# Nanobody side chains at a helical face of FlbT

The helical face of the putative flagellin synthesis repressor FlbT poses a mixed chemical problem. Aliphatic side chains lie among arginines, glutamates and glutamines, so a binder must cover nonpolar surface while accommodating polar neighbors. All structures and effects described here are computational predictions and may not reflect real binding.

Target sequence: MTGLVLKLAPKERVLINGAVIENGDRRSRLAIMTPNAHILRLRDAIHPEEVNTPVRRVCYIAQLVLSGDADSSEARMQLLRGIEQLSQVLTDHDSRAHLTQATAAVLEDQHYQALKSLRALLPREERLLAAGSA

Starting nanobody: EVQLVESGGGVVQPGGSLRLSCAASGFIIIFTDMYWYRQAAGIERELIASITFGGSTNYVDSVKGRFTISRDNSENTMYLQMNSLRAEDTGLYYCAADDPESLLDRGRPGYWGQGTLVTVSS

Computed backbone of the complex, before any changes:
């Protein structure tokens, strides 16, 4: 049975189920065999000051579950509401695919995958926000 | 049902301190932007401090360095620590929250507490 494969850069820090793990001096590959493990790459964490766009706000909800700062049951309804609201403004084919994947992940308590699918929306959001400033 | 209940107001001398509390029910504060407003006699209610859903804080200039907004997510409660109080800080203090069901709408509070009175006098 193949679990989630996590590729770590040298010295990369990751939070896995409440444990902060730092990789050694070489690239490594880890197979995470436990289903629905709470994995947060610390380089990808959204800082509180950066939770200032719709996509980042929804991402941050999933991040709180992965960091242990919110229970998955508390976050579930807020994630589903946030994803629904994003679907009303991000209507292109690729965004809808990412939002569908995020919904499925939330319903299965796969918050790492939910966050990954939601983060895929960030480049589109950035372009939309930049276009509004021209 | 969303409810916000302020407490901690009272009478204090100039230079003193008070800590206001805003206990929330009917929603989880970690997912909502929240605010403190104050209203002095004869003046419109003014925003004085805010804490975003991500935890970032903002203050109006008249309270910067003296007031600190915070929250305790496990108690579902927001706080305002008020230090170096002045006579002009006297007023009714309200906590407020954005609509917790509308993640994309911000800065227009839909819910308000009843207020707690702060009096700074000699």
């Amino acid at each position: 049975m193949t679990g989630l494969v996590l590729k770590l850069a040298p010295k990369e820090r990751v939070l896995i189920n409440g444990a902060v793990i730092e990789n050694g001096d070489r690239r490594s590959r880890l197979a995470i065999m436990t289903p629905n493990a709470h994995i947060l790459r610390l380089r990808d964490a959204i800082h509180p000051e950066e939770v200032n766009t719709p996509v980042r706000r929804v991402c941050y909800i999933a991040q709180l579950v992965l960091s242990g700062d919110a229970d998955s049951s508390e976050a579930r309804m807020q994630l589903l509401r946030g994803i629904e609201q994003l679907s009303q403004v991000l209507t292109d084919h690729d965004s809808r695919a990412h939002l569908t994947q995020a919904t499925a992940a939330v319903l299965e308590d796969q918050h790492y995958q939910a966050l990954k699918s939601l983060r895929a929306l960030l480049p589109r959001e950035e372009r939309l926000l930049a276009a509004g400033s021209a | 049902e969303v409810q916000l209940v302020e407490s901690g107001g009272g009478v204090v001398q100039p230079g003193g301190s008070l800590r206001l509390s805003c206990a929330a029910s009917g929603f989880i504060i970690i997912f909502t932007d929240m605010y403190w407003y104050r209203q002095a006699a004869g003046i419109e209610r003014e925003l004085i401090a805010s804490i975003t859903f991500g935890g970032s804080t903002n203050y109006v200039d008249s309270v910067k360095g003296r007031f600190t907004i915070s929250r305790d997510n496990s108690e579902n409660t927001m706080y305002l620590q008020m230090n170096s109080l002045r006579a002009e800080d006297t007023g009714l203090y309200y906590c407020a929250a954005d609509d917790p069901e509308s993640l994309l709408d911000r800065g227009r509070p839909g819910y308000w507490g009843q207020g707690t009175l702060v009096t700074v006098s000699s």

Numbering is sequential along each chain, without an antibody scheme. Each round changes the best design so far, and changes are carried forward only where stated.

## The arginines and their nonpolar surroundings

Round 1 combines D33N in CDR1 with E101R in CDR3. Binder D33 forms a salt bridge with target R57, while E101 pairs with target R81 and makes a backbone hydrogen bond to Q85. Introducing both changes lowers predicted affinity. No reliable pose emerges; losing two acidic partners for the arginines is a plausible cause.

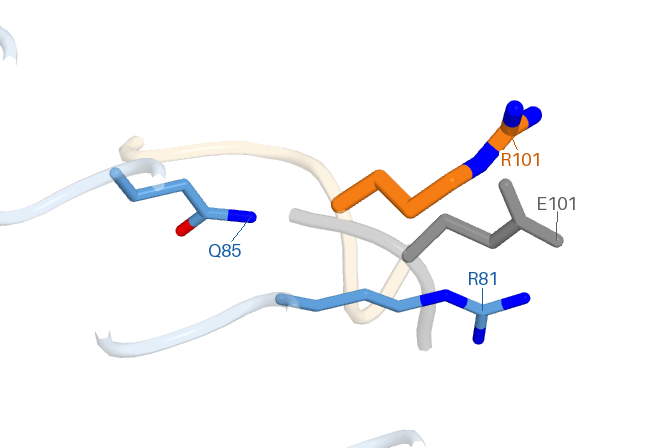
E101R overlaid on the earlier pose near target R81 and Q85, with the old side chain gray, the new one orange and target residues blue. Each close-up shows one of several predicted models, with close polar atoms joined by dashes; a bond that most other predictions lack is treated as absent in the text.

Round 2 makes F31L and R106E. Binder F31 in CDR1 nestles among target I61, L64, A70, E74, A75 and Q78, and R106 in CDR3 lies against the like-charged target R57. The modelled interface is likely worse than that of the best design so far. Placement is uncertain, but losing the ring may outweigh any relief of repulsion.

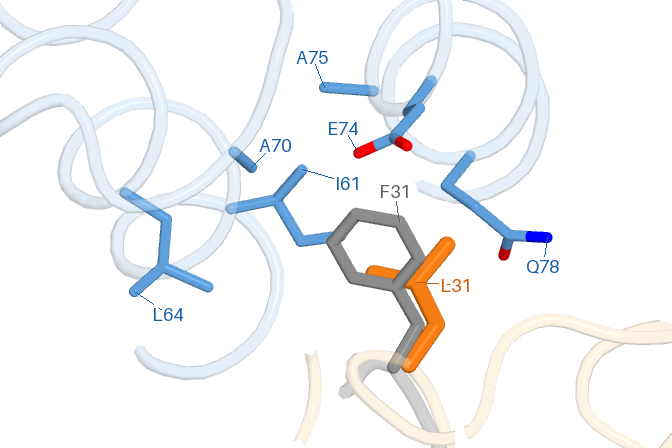
F31L overlaid on the earlier pose near target I61, L64, A75 and Q78.

Round 3 tests L103Q in CDR3, where leucine contacts target I61 and makes backbone hydrogen bonds to R57 and Q85. The model suggests that this hinders recognition. It finds no dependable arrangement, perhaps because an amide is costly to bury against nonpolar surface.

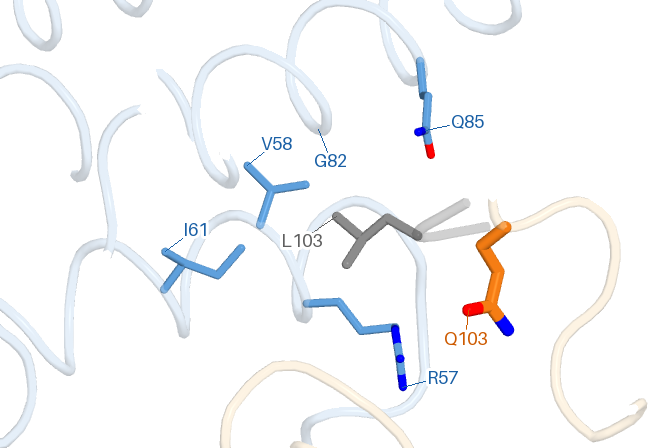
L103Q overlaid on the earlier pose near target R57, I61 and Q85.

Round 4 pairs F53E with L103N, replacing a CDR2 ring that rests on target V51 and R57 and the leucine beside target I61. With both applied, binding is expected to weaken. The complex is poorly defined, possibly because two hydrophobic side chains become polar together.

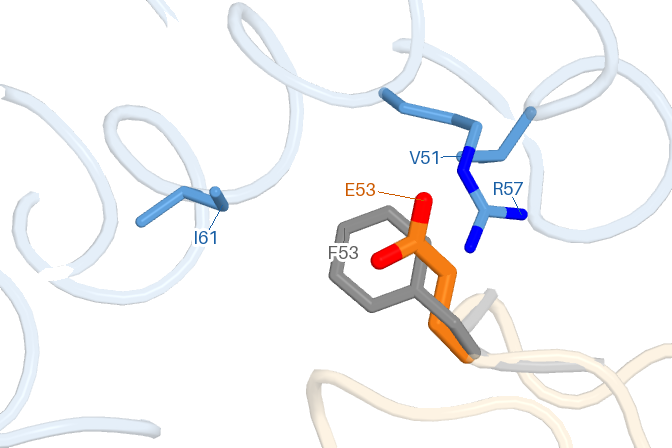
F53E overlaid on the earlier pose near target V51, R57 and I61.

## The CDR1 contacts

Round 5 applies D33T to the aspartate paired with target R57. The change lowers predicted affinity. No clear pose results, and threonine's inability to supply a countercharge is the likely explanation.

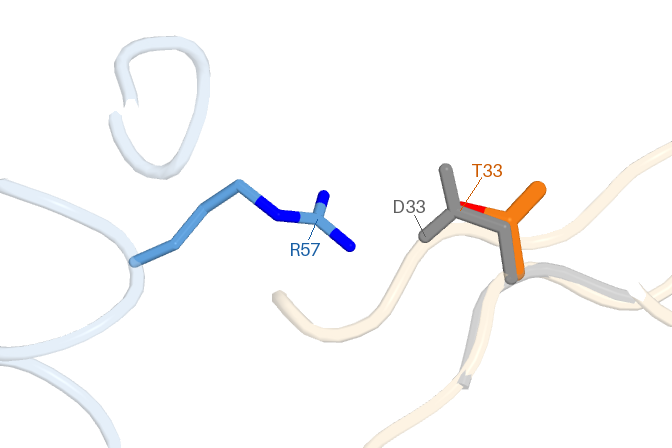
D33T overlaid on the earlier pose near target R57.

Round 6 makes F31E at the ring lying between target I61, L64, A75 and their neighbors. The computed interface is likely worse than that of the best design so far. New contacts cannot be assigned, but a carboxylate probably suits neither this nonpolar patch nor nearby target E74.

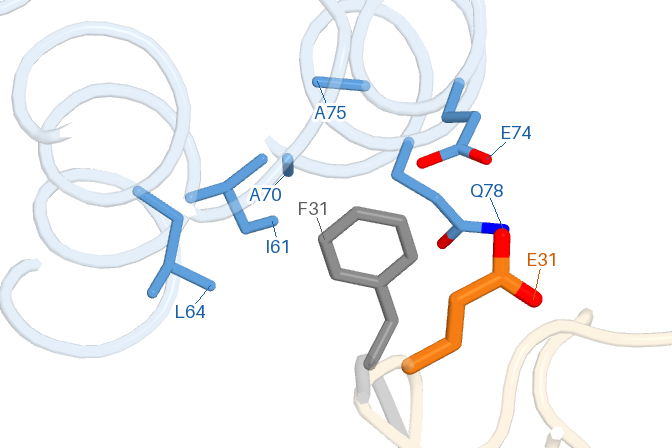
F31E overlaid on the earlier pose near target I61, L64, E74 and A75.

Round 7 tests D33V, again replacing the partner of target R57. The model suggests that valine hinders recognition. The binder has no settled position, and the shared result with threonine points to the missing charge.

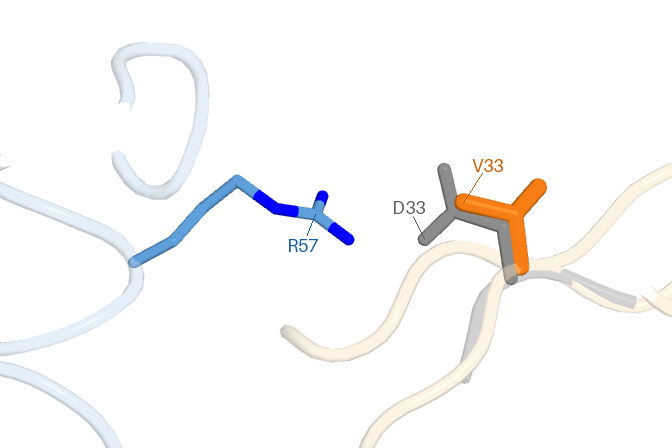
D33V overlaid on the earlier pose near target R57.

Round 8 introduces I30W where isoleucine leans on target L64. With tryptophan in place, predicted binding is reduced. The geometry is uncertain, although the indole may simply be too bulky here.

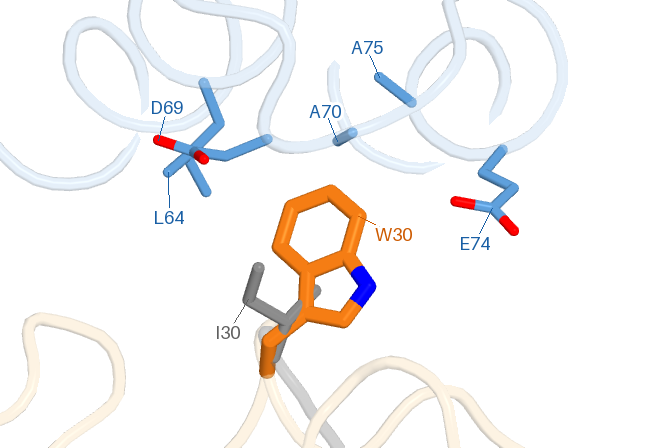
I30W overlaid on the earlier pose near target L64, D69 and A70.

Round 9 combines I28K and F31Y. Binder I28 contacts target E74, at the edge of the patch that binder F31 occupies. Introducing the pair raises predicted affinity, and both changes are carried forward. K28 only grazes target E74, while Y31 retains target I61, A70, A75 and Q78 but not L64 or E74. Tyrosine may suit a partly polar rim, and lysine may favor the acidic surroundings, but their effects are not separated.

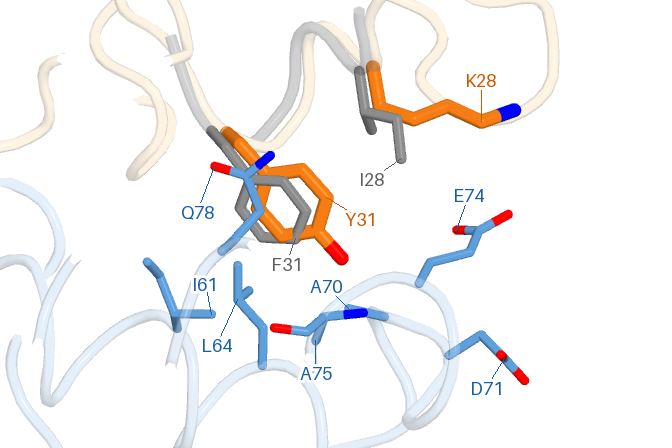
F31Y and I28K near target I61, A70, E74, A75 and Q78.

## CDR2, CDR3 and the center of the site

Round 10 makes D33I and E101R, replacing the acids that face target R57 and R81. The modelled interface is likely far worse than that of the best design so far. No trustworthy pose is found, presumably because both arginines again lose their countercharges.

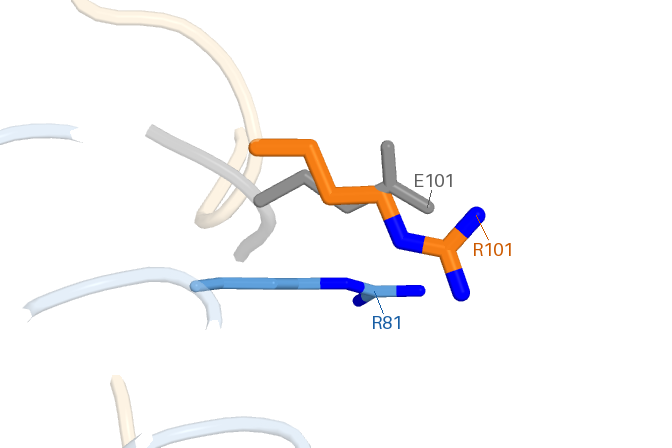
E101R overlaid on the earlier pose near target R81.

Round 11 tests L103R at the leucine touching target I61. The model suggests that this greatly hinders recognition. Its contacts are unresolved, but a long cation is probably ill suited to a nonpolar site beside target R57.

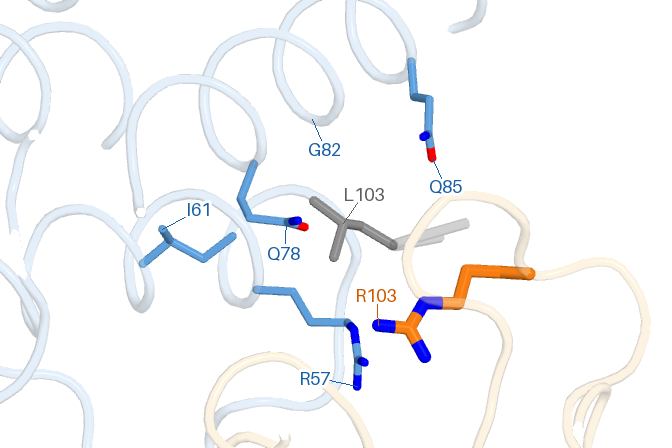
L103R overlaid on the earlier pose near target R57, I61 and Q85.

Round 12 applies F53L to the CDR2 ring, which now contacts target V51, R57 and Y60. With leucine there, predicted binding is enhanced, and the change is kept. L53 touches the same residues, so the contacts alone do not explain the gain. A smaller, flexible hydrophobe may fit more comfortably.

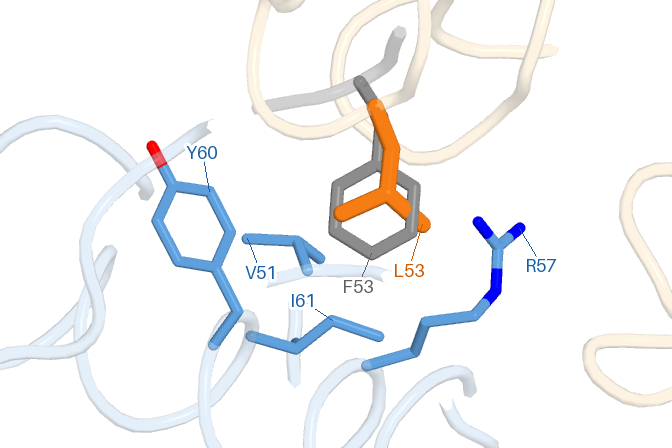
F53L near target V51, R57, Y60 and I61.

Round 13 tests E101R alone. In this design the glutamate lies against target R81 and makes a backbone hydrogen bond to Q85. Introducing arginine sharply lowers predicted affinity. Both contacts persist, which suggests an electrostatic penalty for placing a positive charge beside target R81.

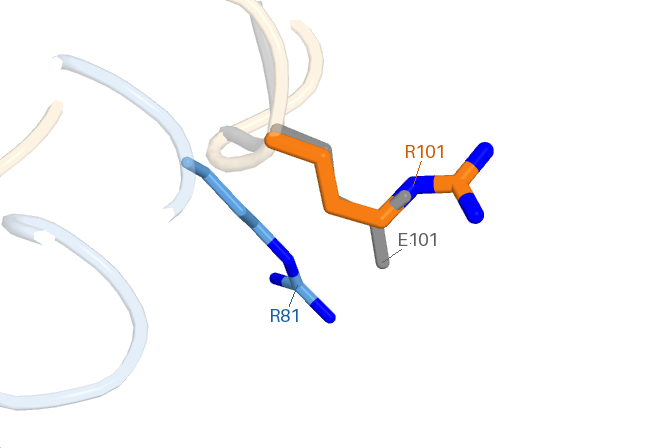
E101R near target R81.

Round 14 makes L53D at the leucine covering target V51, R57 and Y60. The computed interface is likely far worse than that of the best design so far. No convincing pose emerges. As with glutamate here, the cost of burying an acid may exceed any attraction to target R57.

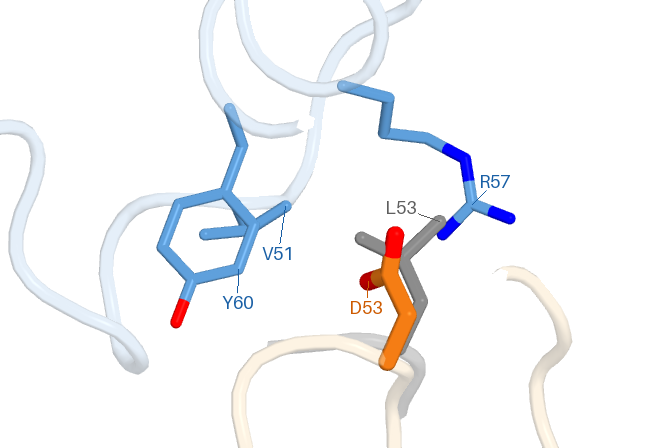
L53D overlaid on the earlier pose near target V51, R57 and Y60.

## Contacts across the three loops

Round 15 combines I30E and G54D. Binder I30 rests on target L64, and G54 in CDR2 just brushes target P48, V51 and Y60. The model suggests that the pair severely hinders recognition. The arrangement is undefined; lost hydrophobic contact, crowding at the former glycine or repulsion from target acids could each contribute.

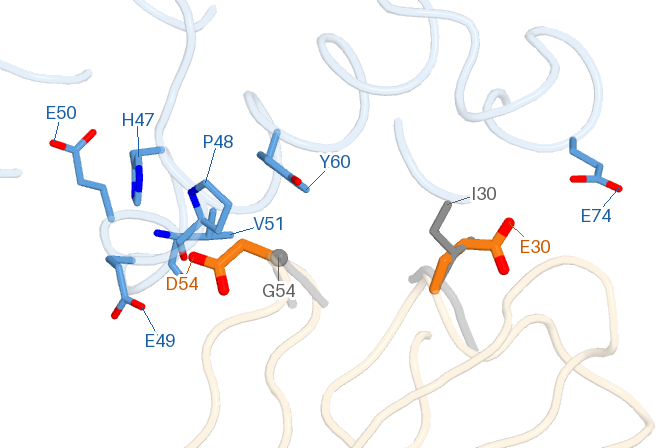
G54D and I30E overlaid on the earlier pose near target P48, E49, V51, Y60 and E74.

Round 16 makes D33T and R106T, replacing both the salt-bridge partner of target R57 and its like-charged neighbor. With these applied, binding is expected to decline. Binder T106 still touches R57, but T33 makes no consistent target contact. Removing the repulsion apparently fails to repay the lost salt bridge.

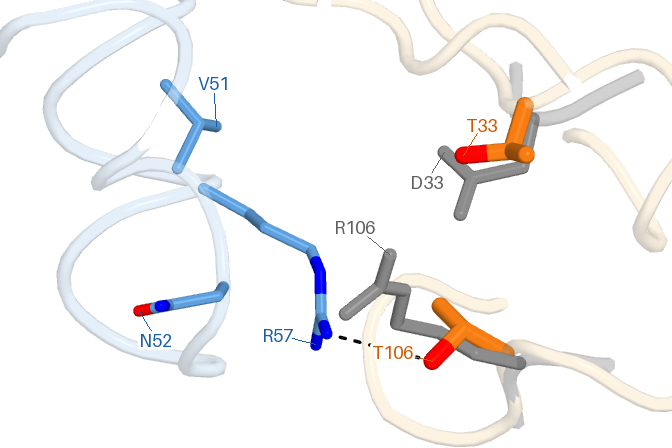
R106T and D33T near target V51, N52 and R57.

Round 17 pairs S56V with L104F. Binder S56 in CDR2 touches and hydrogen-bonds to target E49, while L104 in CDR3 sits against target P54 and Q85. Introducing both raises predicted affinity, and both are retained. V56 gives up the hydrogen bond but contacts target P48 as well as E49, and F104 additionally reaches target V89.

Binder L103 also changes partners, gaining packing against target V58, Q85 and L86 while losing I61 and the backbone hydrogen bond to R57. Broader nonpolar coverage plausibly explains the gain, although neither change can be credited alone.

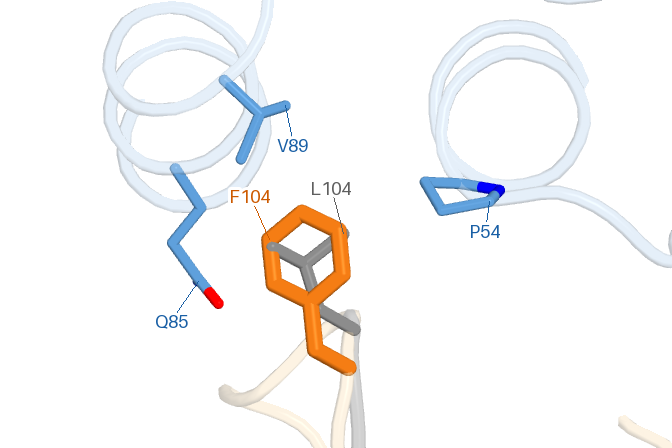
L104F near target P54, Q85 and V89.

Round 18 combines K28L and F104I. Binder K28 skims target E74, and F104 spans target P54, Q85 and V89. The modelled interface is likely worse than that of the best design so far. L28 settles against target E74 and binder R106 gains contact with target N52, but I104 no longer reaches target V89. The shorter reach, the lost positive charge at binder position 28, or both may be responsible.

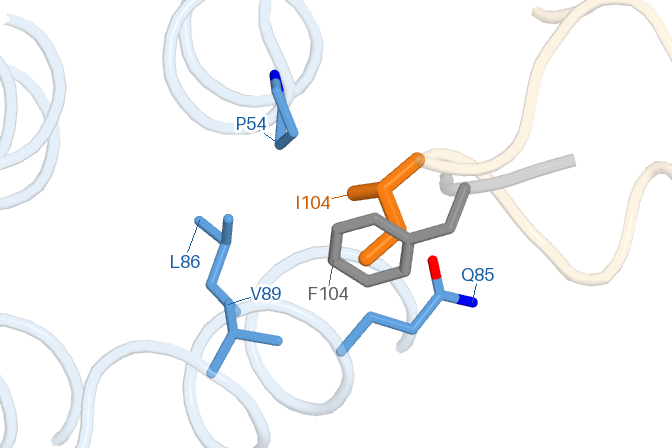
F104I near target P54, Q85, L86 and V89.

## The assembled interface

The best design overall comes from round 17 and carries I28K, F31Y, F53L, S56V and L104F. Its interface is confidently modelled, and it ranks far above the start in predicted binding.

Final sequence: EVQLVESGGGVVQPGGSLRLSCAASGFKIIYTDMYWYRQAAGIERELIASITLGGVTNYVDSVKGRFTISRDNSENTMYLQMNSLRAEDTGLYYCAADDPESLFDRGRPGYWGQGTLVTVSS

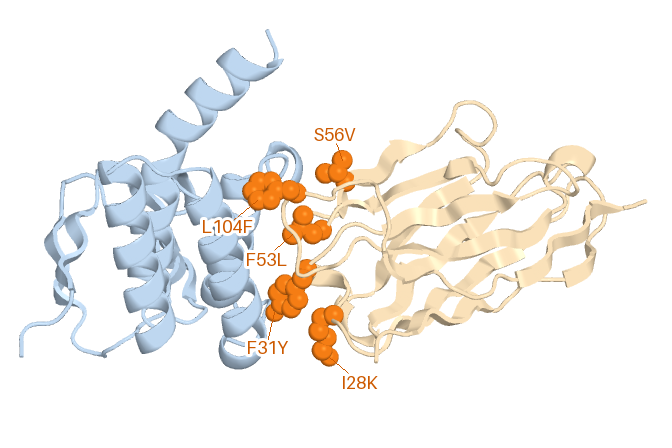
The final complex, with the target pale blue, the binder pale orange and side chains that differ from the start as orange spheres.

The predictions favor acids at binder positions 33 and 101, opposite target R57 and R81, with hydrophobic contacts around them. In CDR1, they favor isoleucine at 30 against target L64 and an aromatic ring at 31 against target I61, A70, A75 and Q78. Leucine is preferred at binder position 53, over target V51, R57 and Y60, and at 103, among target P54, V58, G82, Q85 and L86. Binder K28 with Y31, and V56 with F104, are supported only as pairs.

The predictions disfavor neutral replacements for binder D33, arginine at 101, tryptophan at 30, acids at 31 or 53, and polar or charged side chains at 103. A nearby target arginine is not sufficient reason to add an acid: where a binder side chain also covers nonpolar surface, the predictions favor keeping it hydrophobic and well matched in size.